The surface covered here is a pocket rimmed with charge. A strand, a loop and two helices form a mostly nonpolar hollow, with acidic side chains around it. The protein is ClpS from the Bacteroidota/Chlorobiota group, an adaptor that delivers substrates to the Clp protease. The binder is a nanobody of 122 residues, numbered sequentially along the chain shown. Every structure below is modelled and every binding outcome is computed from such a model, so nothing here is measured.

Target sequence: MQQTEEITSPVDIDTTTSGFTLILFNDAHHEFDEVINQVMLATGYGYDKAESITLEAHNKGRAAVIAGELDKCLSVQSVLEEIALRTSIEVNA

Starting binder: QVQLQESGGGLVQPGGSLRLSCSASGSDFNFNVMGWYRQALGKQRELVANIFKSRRTNYIDSVKGRFTISRDNAKNMVYLQMNSLKPEDTAVYFCNAIHRGKFNPGNDLEYWGQGTQVTVSS

Computed backbone of the complex, before any changes:
């Protein structure tokens, strides 16, 4: 069944433009639901988008949170790291 | 102890409808994902539909437009409305629920019901 990718990876973050991408990594320490809430707080995304990003990181070990200018990525990163979530900012090609 | 109990199965004619229900007992939390799987005689168990806590849904192609999954988070219930039933829908239908306590899949807890038979035959 080829629908598994749609179920597990419904993230529409465009990383093909120049700029930066903020990456969130999973861990064994945070509660799943608290991560969803922190992603919402950091990004302003709705629950369904934040859940999708969180689930991707949960299942695949990492997920893109947001792409764009460095100052935006740093701002979002700062909020995620308030609860000690692991993140990185990668330069897009 | 978490237990899932299905109900609503039975014998129905082609074109008919059934509504499956699954209740979860023994938990103080809502499940991150609830869903329905089915297993026809001699076949592997397959996903039919699932529904997230956000109420986002997924369906396999063969049931899209005919089946509707829904959930009641307050009651810890999940439902499957099955319309326009076909003989190929004949199977044991299993309720499934996943609790994701931590931010990694190694701590996921998965629960299954015992199954309810759906038979579509004239």
């Amino acid at each position: 069944m080829q629908q598994t990718e749609e179920i597990t990876s419904p993230v529409d973050i465009d990383t093909t433009t120049s700029g930066f991408t903020l990456i969130l990594f999973n861990d064994a320490h945070h509660e799943f639901d608290e991560v969803i809430n922190q992603v919402m707080l950091a990004t302003g995304y709705g629950y369904d988008k934040a859940e999708s990003i969180t689930l991707e990181a949960h299942n695949k070990g990492r997920a893109a949170v947001i792409a764009g200018e460095l100052d935006k990525c740093l701002s979002v990163q700062s909020v995620l790291e308030e609860i000690a979530l692991r993140t990185s900012i990668e330069v897009n090609a | 102890q978490v237990q899932l109990q299905e109900s609503g199965g039975g014998l129905v004619q082609p074109g008919g409808s059934l509504r499956l229900s699954c209740s979860a007992s023994g938990s103080d939390f809502n499940f991150n994902v609830m869903g329905w799987y089915r297993q026809a005689l001699g076949k592997q168990r397959e996903l039919v539909a699932n529904i997230f806590k956000s109420r986002r849904t997924n369906y396999i192609d063969s049931v899209k437009g005919r089946f509707t999954i829904s959930r009641d988070n307050a009651k810890n219930m999940v439902y499957l409305q099955m319309n326009s039933l076909k003989p190929e829908d004949t199977a044991v239908y299993f309720c499934n629920a996943i609790h994701r306590g931590k931010f990694n899949p190694g701590n996921d807890l998965e629960y299954w019901g015992q199954g309810t038979q759906v038979t579509v035959s004239s």

In the starting model, Phe103 of the binder's CDR3 fills the pocket, touching target residues that include Leu24, Phe25, Val35, Thr54, Ala57 and Leu85. Its backbone also hydrogen-bonds with the backbones of the target's Asp27 and His30. Nearby in CDR3, Arg100 lies against Phe32, Leu55 and His58, and Asp108 hydrogen-bonds to His58. CDR2 covers the acidic side, where Lys53 forms a salt bridge with Asp33. Each round below edits the incumbent, the best design so far.

## Round 1: S54R

Position 54 is in CDR2, and the edit replaces a small polar side chain with a long, positively charged one. Predicted binding is improved, and S54R is carried forward. Ser54 touches the target's Tyr47 and hydrogen-bonds to Glu51. Arg54 keeps the Tyr47 contact but loses that hydrogen bond, while the binder's Arg100 gains a salt bridge with Glu6. A likely reason is that positive charge suits this acidic part of the target.

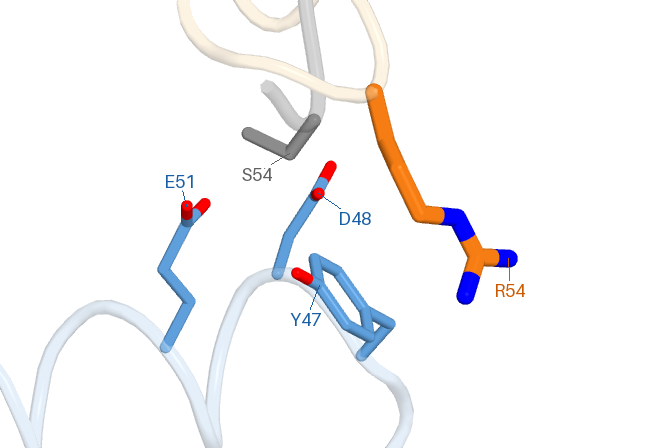
S54R beside target residues Tyr47, Asp48 and Glu51, with the old side chain gray, the new one orange and the target's residues blue. Dashes in these pictures mark polar contacts in a single prediction; some don't hold up in repeat predictions, and the text doesn't count them.

## Round 2: F103Y

This edit adds a hydroxyl group to the CDR3 aromatic ring in the pocket. It is predicted to impair binding, so the incumbent keeps Phe103. Tyr103 retains nearly all the packing, losing only Asp27, and keeps both backbone pairings. Its side chain even gains a hydrogen bond to the backbone of Phe25. The new bond evidently does not pay for the change, perhaps because a polar group sits less comfortably in a largely nonpolar pocket.

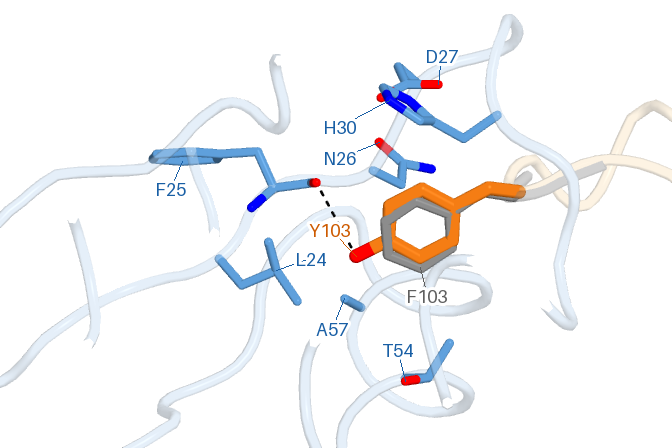
F103Y in the pocket formed by target residues including Leu24, Phe25, His30, Thr54 and Ala57.

## Round 3: D108L

Near the end of CDR3, an acidic residue becomes a nonpolar one of similar size. Predicted binding is greatly reduced, and the incumbent stands. Asp108 hydrogen-bonds to the target's His58. The model does not settle on a placement for the leucine variant, so there are no new contacts to compare. Leucine's side chain cannot form hydrogen bonds, which probably contributes to the loss.

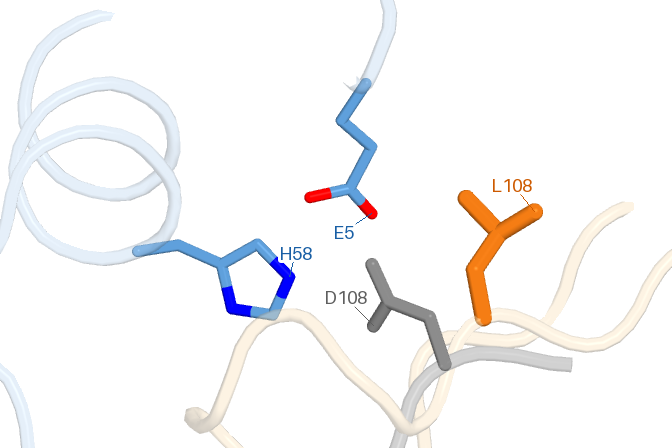
D108L near target residues Glu5 and His58.

## Round 4: R100M

Here a charged CDR3 side chain gives way to a flexible, uncharged one. The edit is predicted to improve binding and joins S54R in the incumbent. Arg100 has a salt bridge with Glu6 and packs against Phe32, Leu55 and His58. Met100 gives up the salt bridge but keeps all three packing partners. Elsewhere, the binder's Arg56 gains a hydrogen bond to Ser52. The likely gain is a better match between a nonpolar side chain and the nonpolar Phe32 and Leu55.

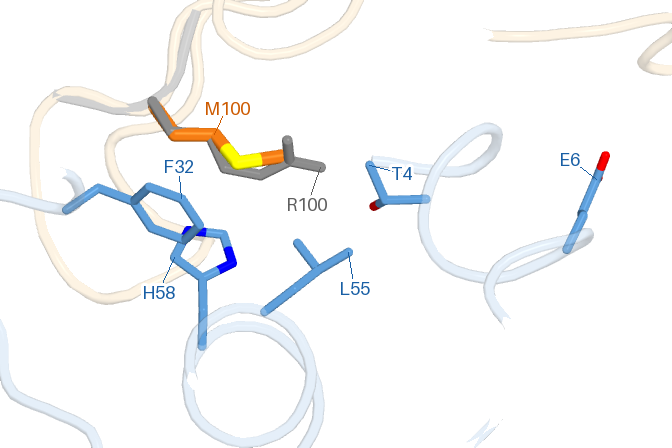
R100M among target residues Thr4, Glu6, Phe32, Leu55 and His58.

## Round 5: R56I

In CDR2, a long cationic side chain is exchanged for a branched nonpolar one. The result is a large predicted loss of binding, and Arg56 stays. Arg56 lies against Asp48, forms a salt bridge with Glu51 and hydrogen-bonds to Ser52. Ile56 holds no lasting contact with the target, and several contacts between the binder and the target's Thr4 and Ile7 also disappear. Isoleucine has neither the charge nor the polarity to replace what arginine does here.

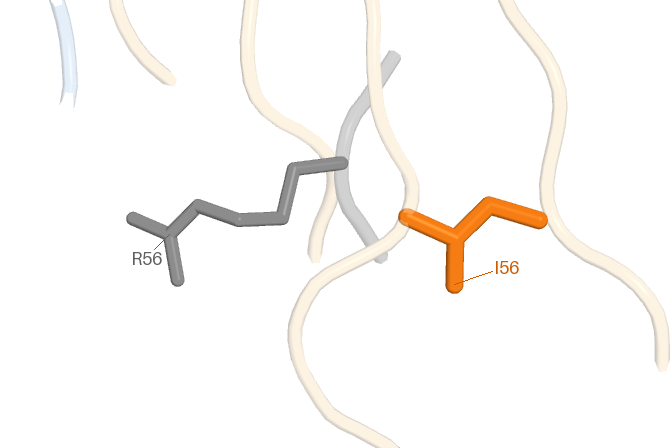
R56I, with the old binder laid onto the new pose and no target residue close enough to be drawn.

## Round 6: G101P

The most flexible residue type is replaced by the most rigid one, in the middle of CDR3. Predicted binding is unchanged, and the edit is not carried forward. Gly101 meets the target through its backbone, which hydrogen-bonds with the backbone of Phe32. Pro101 is modelled with the same pairing, which fits the neutral result.

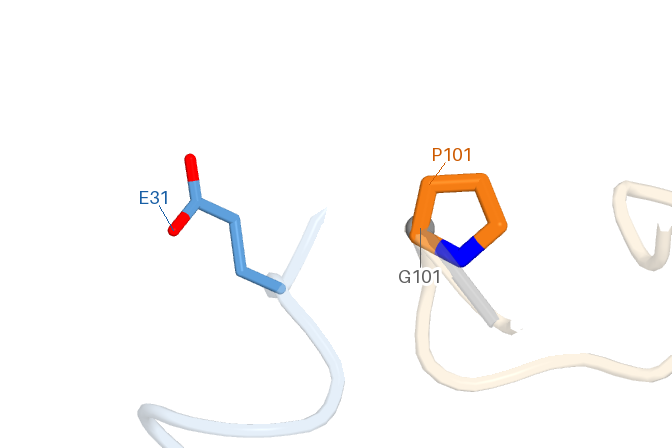
G101P near target residue Glu31.

## Round 7: R54W + P105S

One edit puts a large aromatic side chain at CDR2 position 54, and the other puts a small polar one at CDR3 position 105. Together they are predicted to impair binding, and the incumbent remains. Trp54 still rests on Tyr47, as Arg54 does. Ser105 keeps Pro105's contact with His58 and adds hydrogen bonds to that residue's backbone. Meanwhile, Gly101 loses its backbone pairing with Phe32, and Asn104 loses its packing on Asp27. The pair was tested only together, so the loss cannot be assigned to either edit.

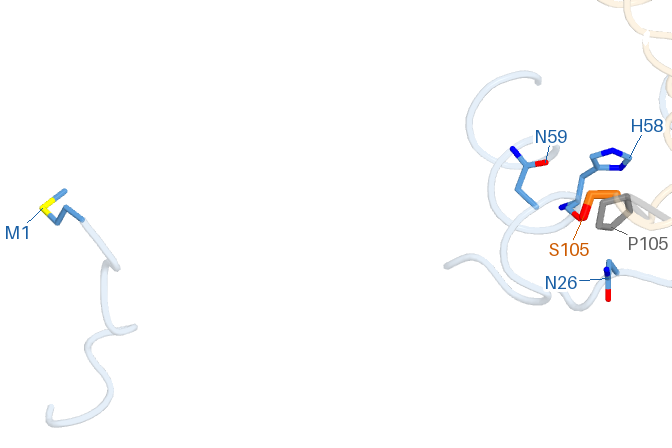
P105S near target residues Met1, Asn26, His58 and Asn59.

## Round 8: F52Y

This CDR2 edit keeps the aromatic ring and adds a hydroxyl group. Predicted binding is unchanged, so the incumbent retains Phe52. Both side chains lie against the target's Glu51 and Leu55. A few framework and CDR1 contacts with Gln3, Thr4 and Ile7 drop out, with no visible effect on the outcome. The ring seems to matter here more than the group at its tip.

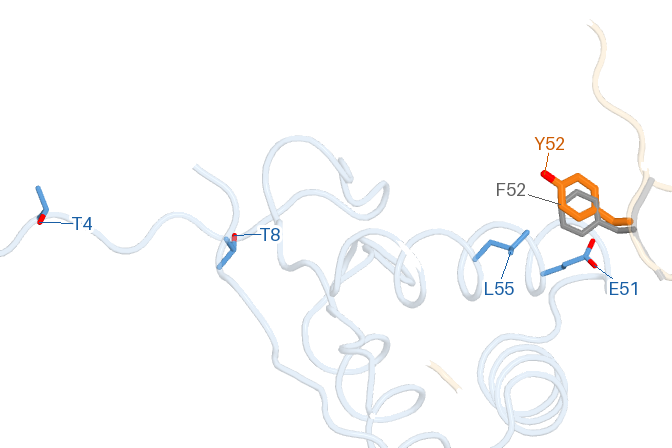
F52Y near target residues Thr8, Glu51 and Leu55, with Thr4 also drawn.

## Round 9: N50H + F103W

A polar residue at the start of CDR2 becomes histidine, while the pocket phenylalanine becomes the larger tryptophan. Predicted binding is greatly reduced, and neither edit is kept. Asn50 hydrogen-bonds to Gln3, whereas His50 moves to Ile7. Trp103 keeps every packing partner of Phe103 and adds Phe32, and its side chain hydrogen-bonds to the backbone of Thr54. However, it loses the backbone pairing with Asp27. Tryptophan's bulk may strain the pocket, but the two edits are not separated.

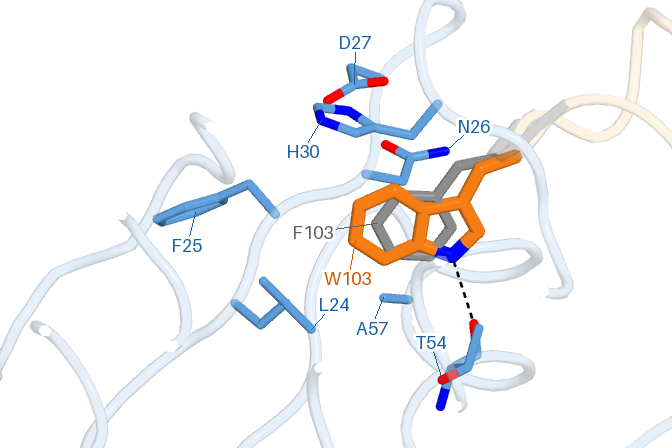
F103W in the pocket, with target residues including Phe25, Asp27, His30, Thr54 and Ala57.

## Round 10: F103L

Position 103 now receives a smaller side chain that is nonpolar but not aromatic. The edit is predicted to impair binding, and Phe103 stays in the incumbent. Both backbone pairings, with Asp27 and His30, survive. The packing shrinks to Asn26, Asp27, Val35 and His58, leaving Leu24, Phe25, His30, Thr54, Ala57 and Leu85 without it. Leucine appears too small to fill the space that the phenylalanine ring occupies.

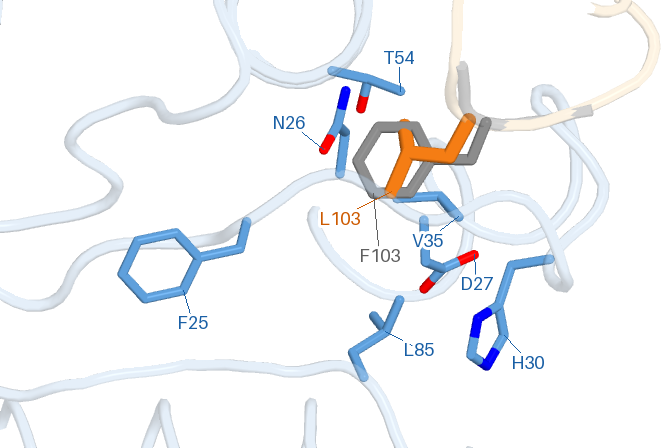
F103L with target residues including Phe25, Asp27, Val35, Thr54 and Leu85.

## Round 11: I98V + F103H

Two CDR3 edits come together: a slight trimming at position 98 and a polar ring at position 103. Predicted binding falls greatly, and the incumbent is unchanged. Ile98 makes only glancing contact with Met1, Gln3 and Thr4, whereas Phe103 fills the pocket. Neither new side chain can be placed with confidence. Histidine's polarity is a plausible cause, though the pairing leaves the shares unknown.

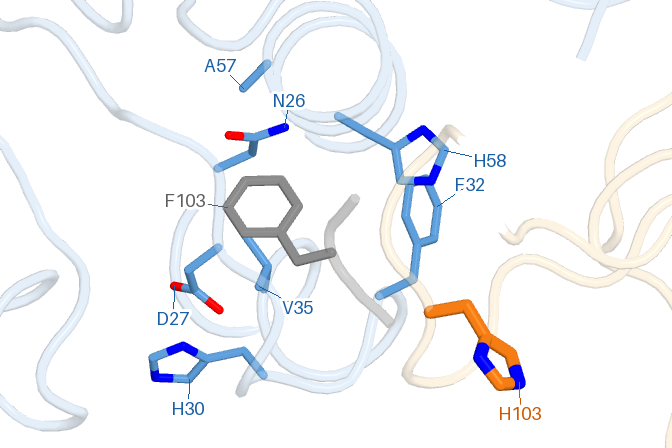
F103H laid onto the earlier design's pose, near target residues including Asp27, His30, Val35 and His58.

## Round 12: G35Q

At the end of CDR1, glycine gives way to a longer polar side chain. Predicted binding is unchanged, and the edit is left out. Gly35 only grazes the target's Gln3, and Gln35 makes no lasting contact. Separately, the backbone of the binder's Lys102 gains a hydrogen bond to His58. The position lies at the margin of the interface, which fits the small effect.

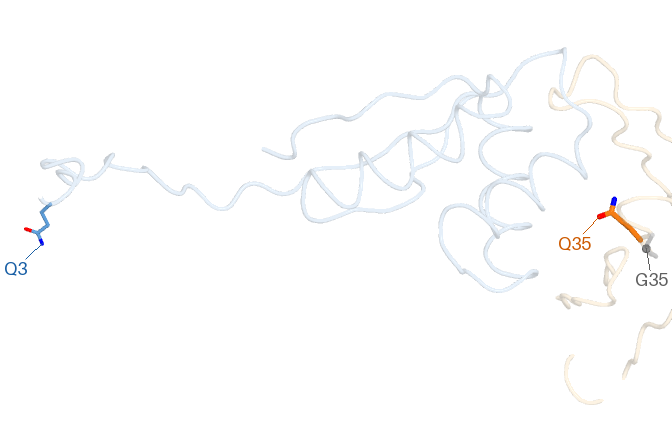
G35Q near target residue Gln3.

## Round 13: R55G + G101P

In CDR2 a charged side chain is removed, and in CDR3 the proline from round 6 returns. Predicted binding is improved, and both edits enter the incumbent alongside S54R and R100M. Neither Arg55 nor Gly55 holds a lasting contact with the target, and Pro101 keeps the backbone pairing with Phe32. The contacts therefore do not explain the gain. G101P alone was neutral, but R55G has not been tested alone, so the credit stays with the pair.

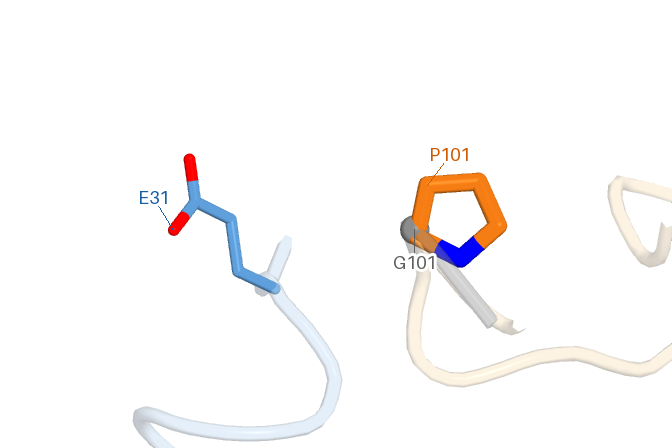
G101P near target residue Glu31.

## Round 14: R54A

This edit cuts the CDR2 arginine back to a small, uncharged side chain. It is predicted to impair binding, and Arg54 remains. Ala54 still touches Tyr47, but the binder's pose on the target shifts. The listed contact cannot account for the loss by itself. Losing arginine's positive charge beside an acidic surface is a reasonable inference.

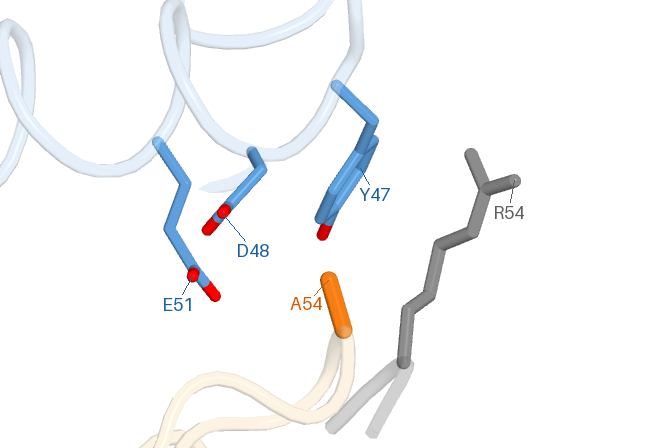
R54A near target residues Tyr47, Asp48 and Glu51.

## Round 15: F103K

The pocket residue in CDR3 becomes a long, positively charged one. Predicted binding is greatly reduced, and the incumbent holds. Phe103 has its broad packing and its backbone pairings with Asp27 and His30, while the lysine variant yields no dependable placement. A charged group is probably a poor substitute for an aromatic ring among so many nonpolar neighbors.

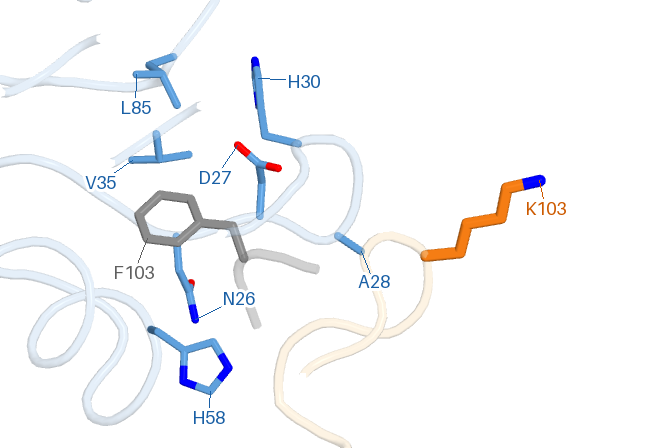
F103K laid onto the earlier design's pose, near target residues including Asp27, His30, Val35 and Leu85.

## Round 16: I98R + D108I

Two CDR3 positions change character, one from nonpolar to charged and the other from charged to nonpolar. The pair is predicted to impair binding severely, and neither edit is kept. Ile98 packs against Thr4, and Asp108 hydrogen-bonds to His58. The variant has no reliable modelled position. Loss of the Asp108 hydrogen bond is a likely factor, since D108L alone also did badly, but the effect of I98R remains unknown.

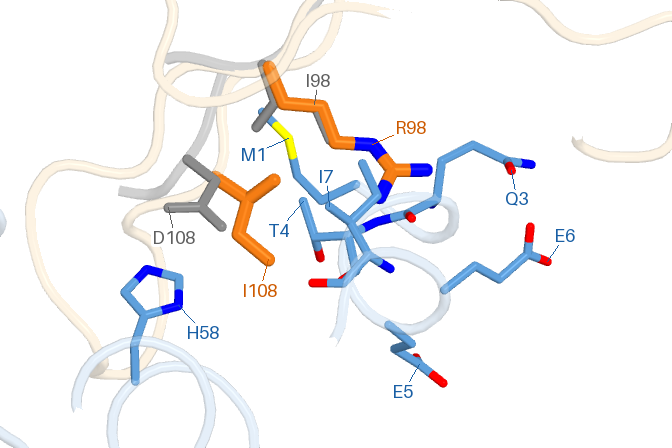
I98R and D108I laid onto the earlier design's pose, near target residues including Gln3, Thr4, Glu6 and His58.

## Round 17: F52Y

The CDR2 edit from round 8 is repeated on the newer incumbent. Predicted binding is again unchanged, and Phe52 stays. Phe52 now touches Ile7 as well as Glu51 and Leu55, and Tyr52 keeps only the last two. The lost contact with Ile7 seems to carry little weight.

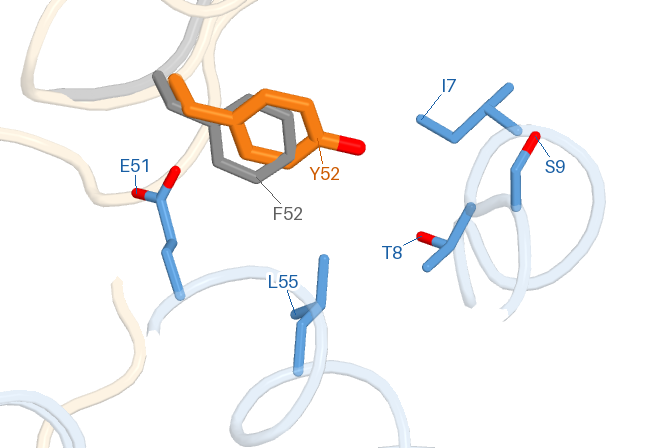
F52Y near target residues Ile7, Thr8, Ser9, Glu51 and Leu55.

## Round 18: K53L + R56Y

Both edits remove a positive charge from CDR2, leaving a nonpolar side chain at 53 and an aromatic one at 56. Predicted binding is greatly reduced, and the incumbent is retained. Lys53 loses its salt bridge with Asp33, and Leu53 merely brushes Tyr47 and Glu51. Arg56 gives up Asp48, Glu51 and Ser52, while Tyr56 lies against Pro10 instead. Losing two charges on an acidic surface fits the result, though the share due to each is not isolated.

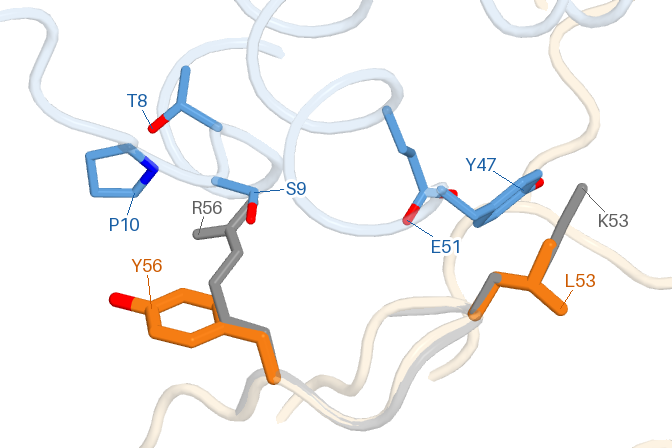
K53L and R56Y, with the old binder laid onto the new pose, near target residues including Pro10, Tyr47 and Glu51.

The overall best is the incumbent from round 13, which carries S54R, R100M, R55G and G101P. Its predicted binding is far better than that of the starting design.

Final binder: QVQLQESGGGLVQPGGSLRLSCSASGSDFNFNVMGWYRQALGKQRELVANIFKRGRTNYIDSVKGRFTISRDNAKNMVYLQMNSLKPEDTAVYFCNAIHMPKFNPGNDLEYWGQGTQVTVSS

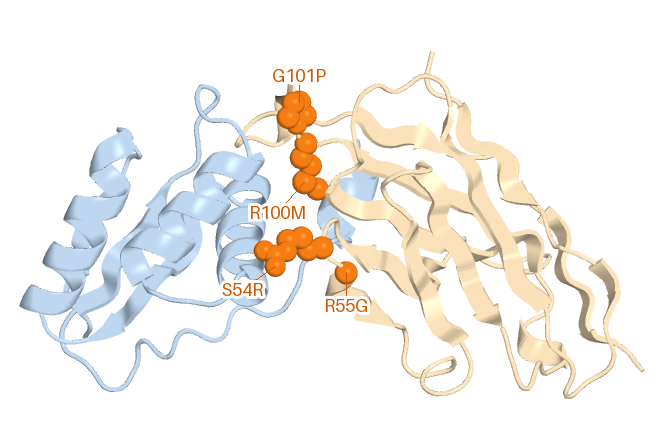
The whole final complex, with the target pale blue, the binder pale orange and the side chains that differ from the start shown as orange spheres.

## What this target wants from a binder

The predictions favor phenylalanine at position 103 above all. Tyrosine and leucine each weaken predicted binding, and lysine does so severely. Tryptophan and histidine also fared badly, though each came with a second edit. The pocket seems to want a nonpolar aromatic ring of phenylalanine's size, and preserving contacts or adding a hydrogen bond does not guarantee a gain.

Around the pocket, the predictions favor keeping Asp108, which hydrogen-bonds to His58, and avoiding nonpolar replacements there. At position 100, methionine is preferred to arginine, keeping the packing on Phe32, Leu55 and His58 without the charge.

CDR2 should stay positively charged where it meets the acidic surface. Arg56 has the clearest support, because isoleucine alone causes a large predicted loss. Arg54 is favored over serine and alanine. Lys53 probably helps through Asp33, but it was tested only together with a change at 56.

Other positions are more forgiving or less certain. Position 52 accepts phenylalanine or tyrosine, and position 35 tolerates glutamine. Proline at 101 is neutral alone and favorable alongside R55G, for reasons the contacts do not show. Positions 50, 98 and 105 changed only in combination, so their own preferences remain open.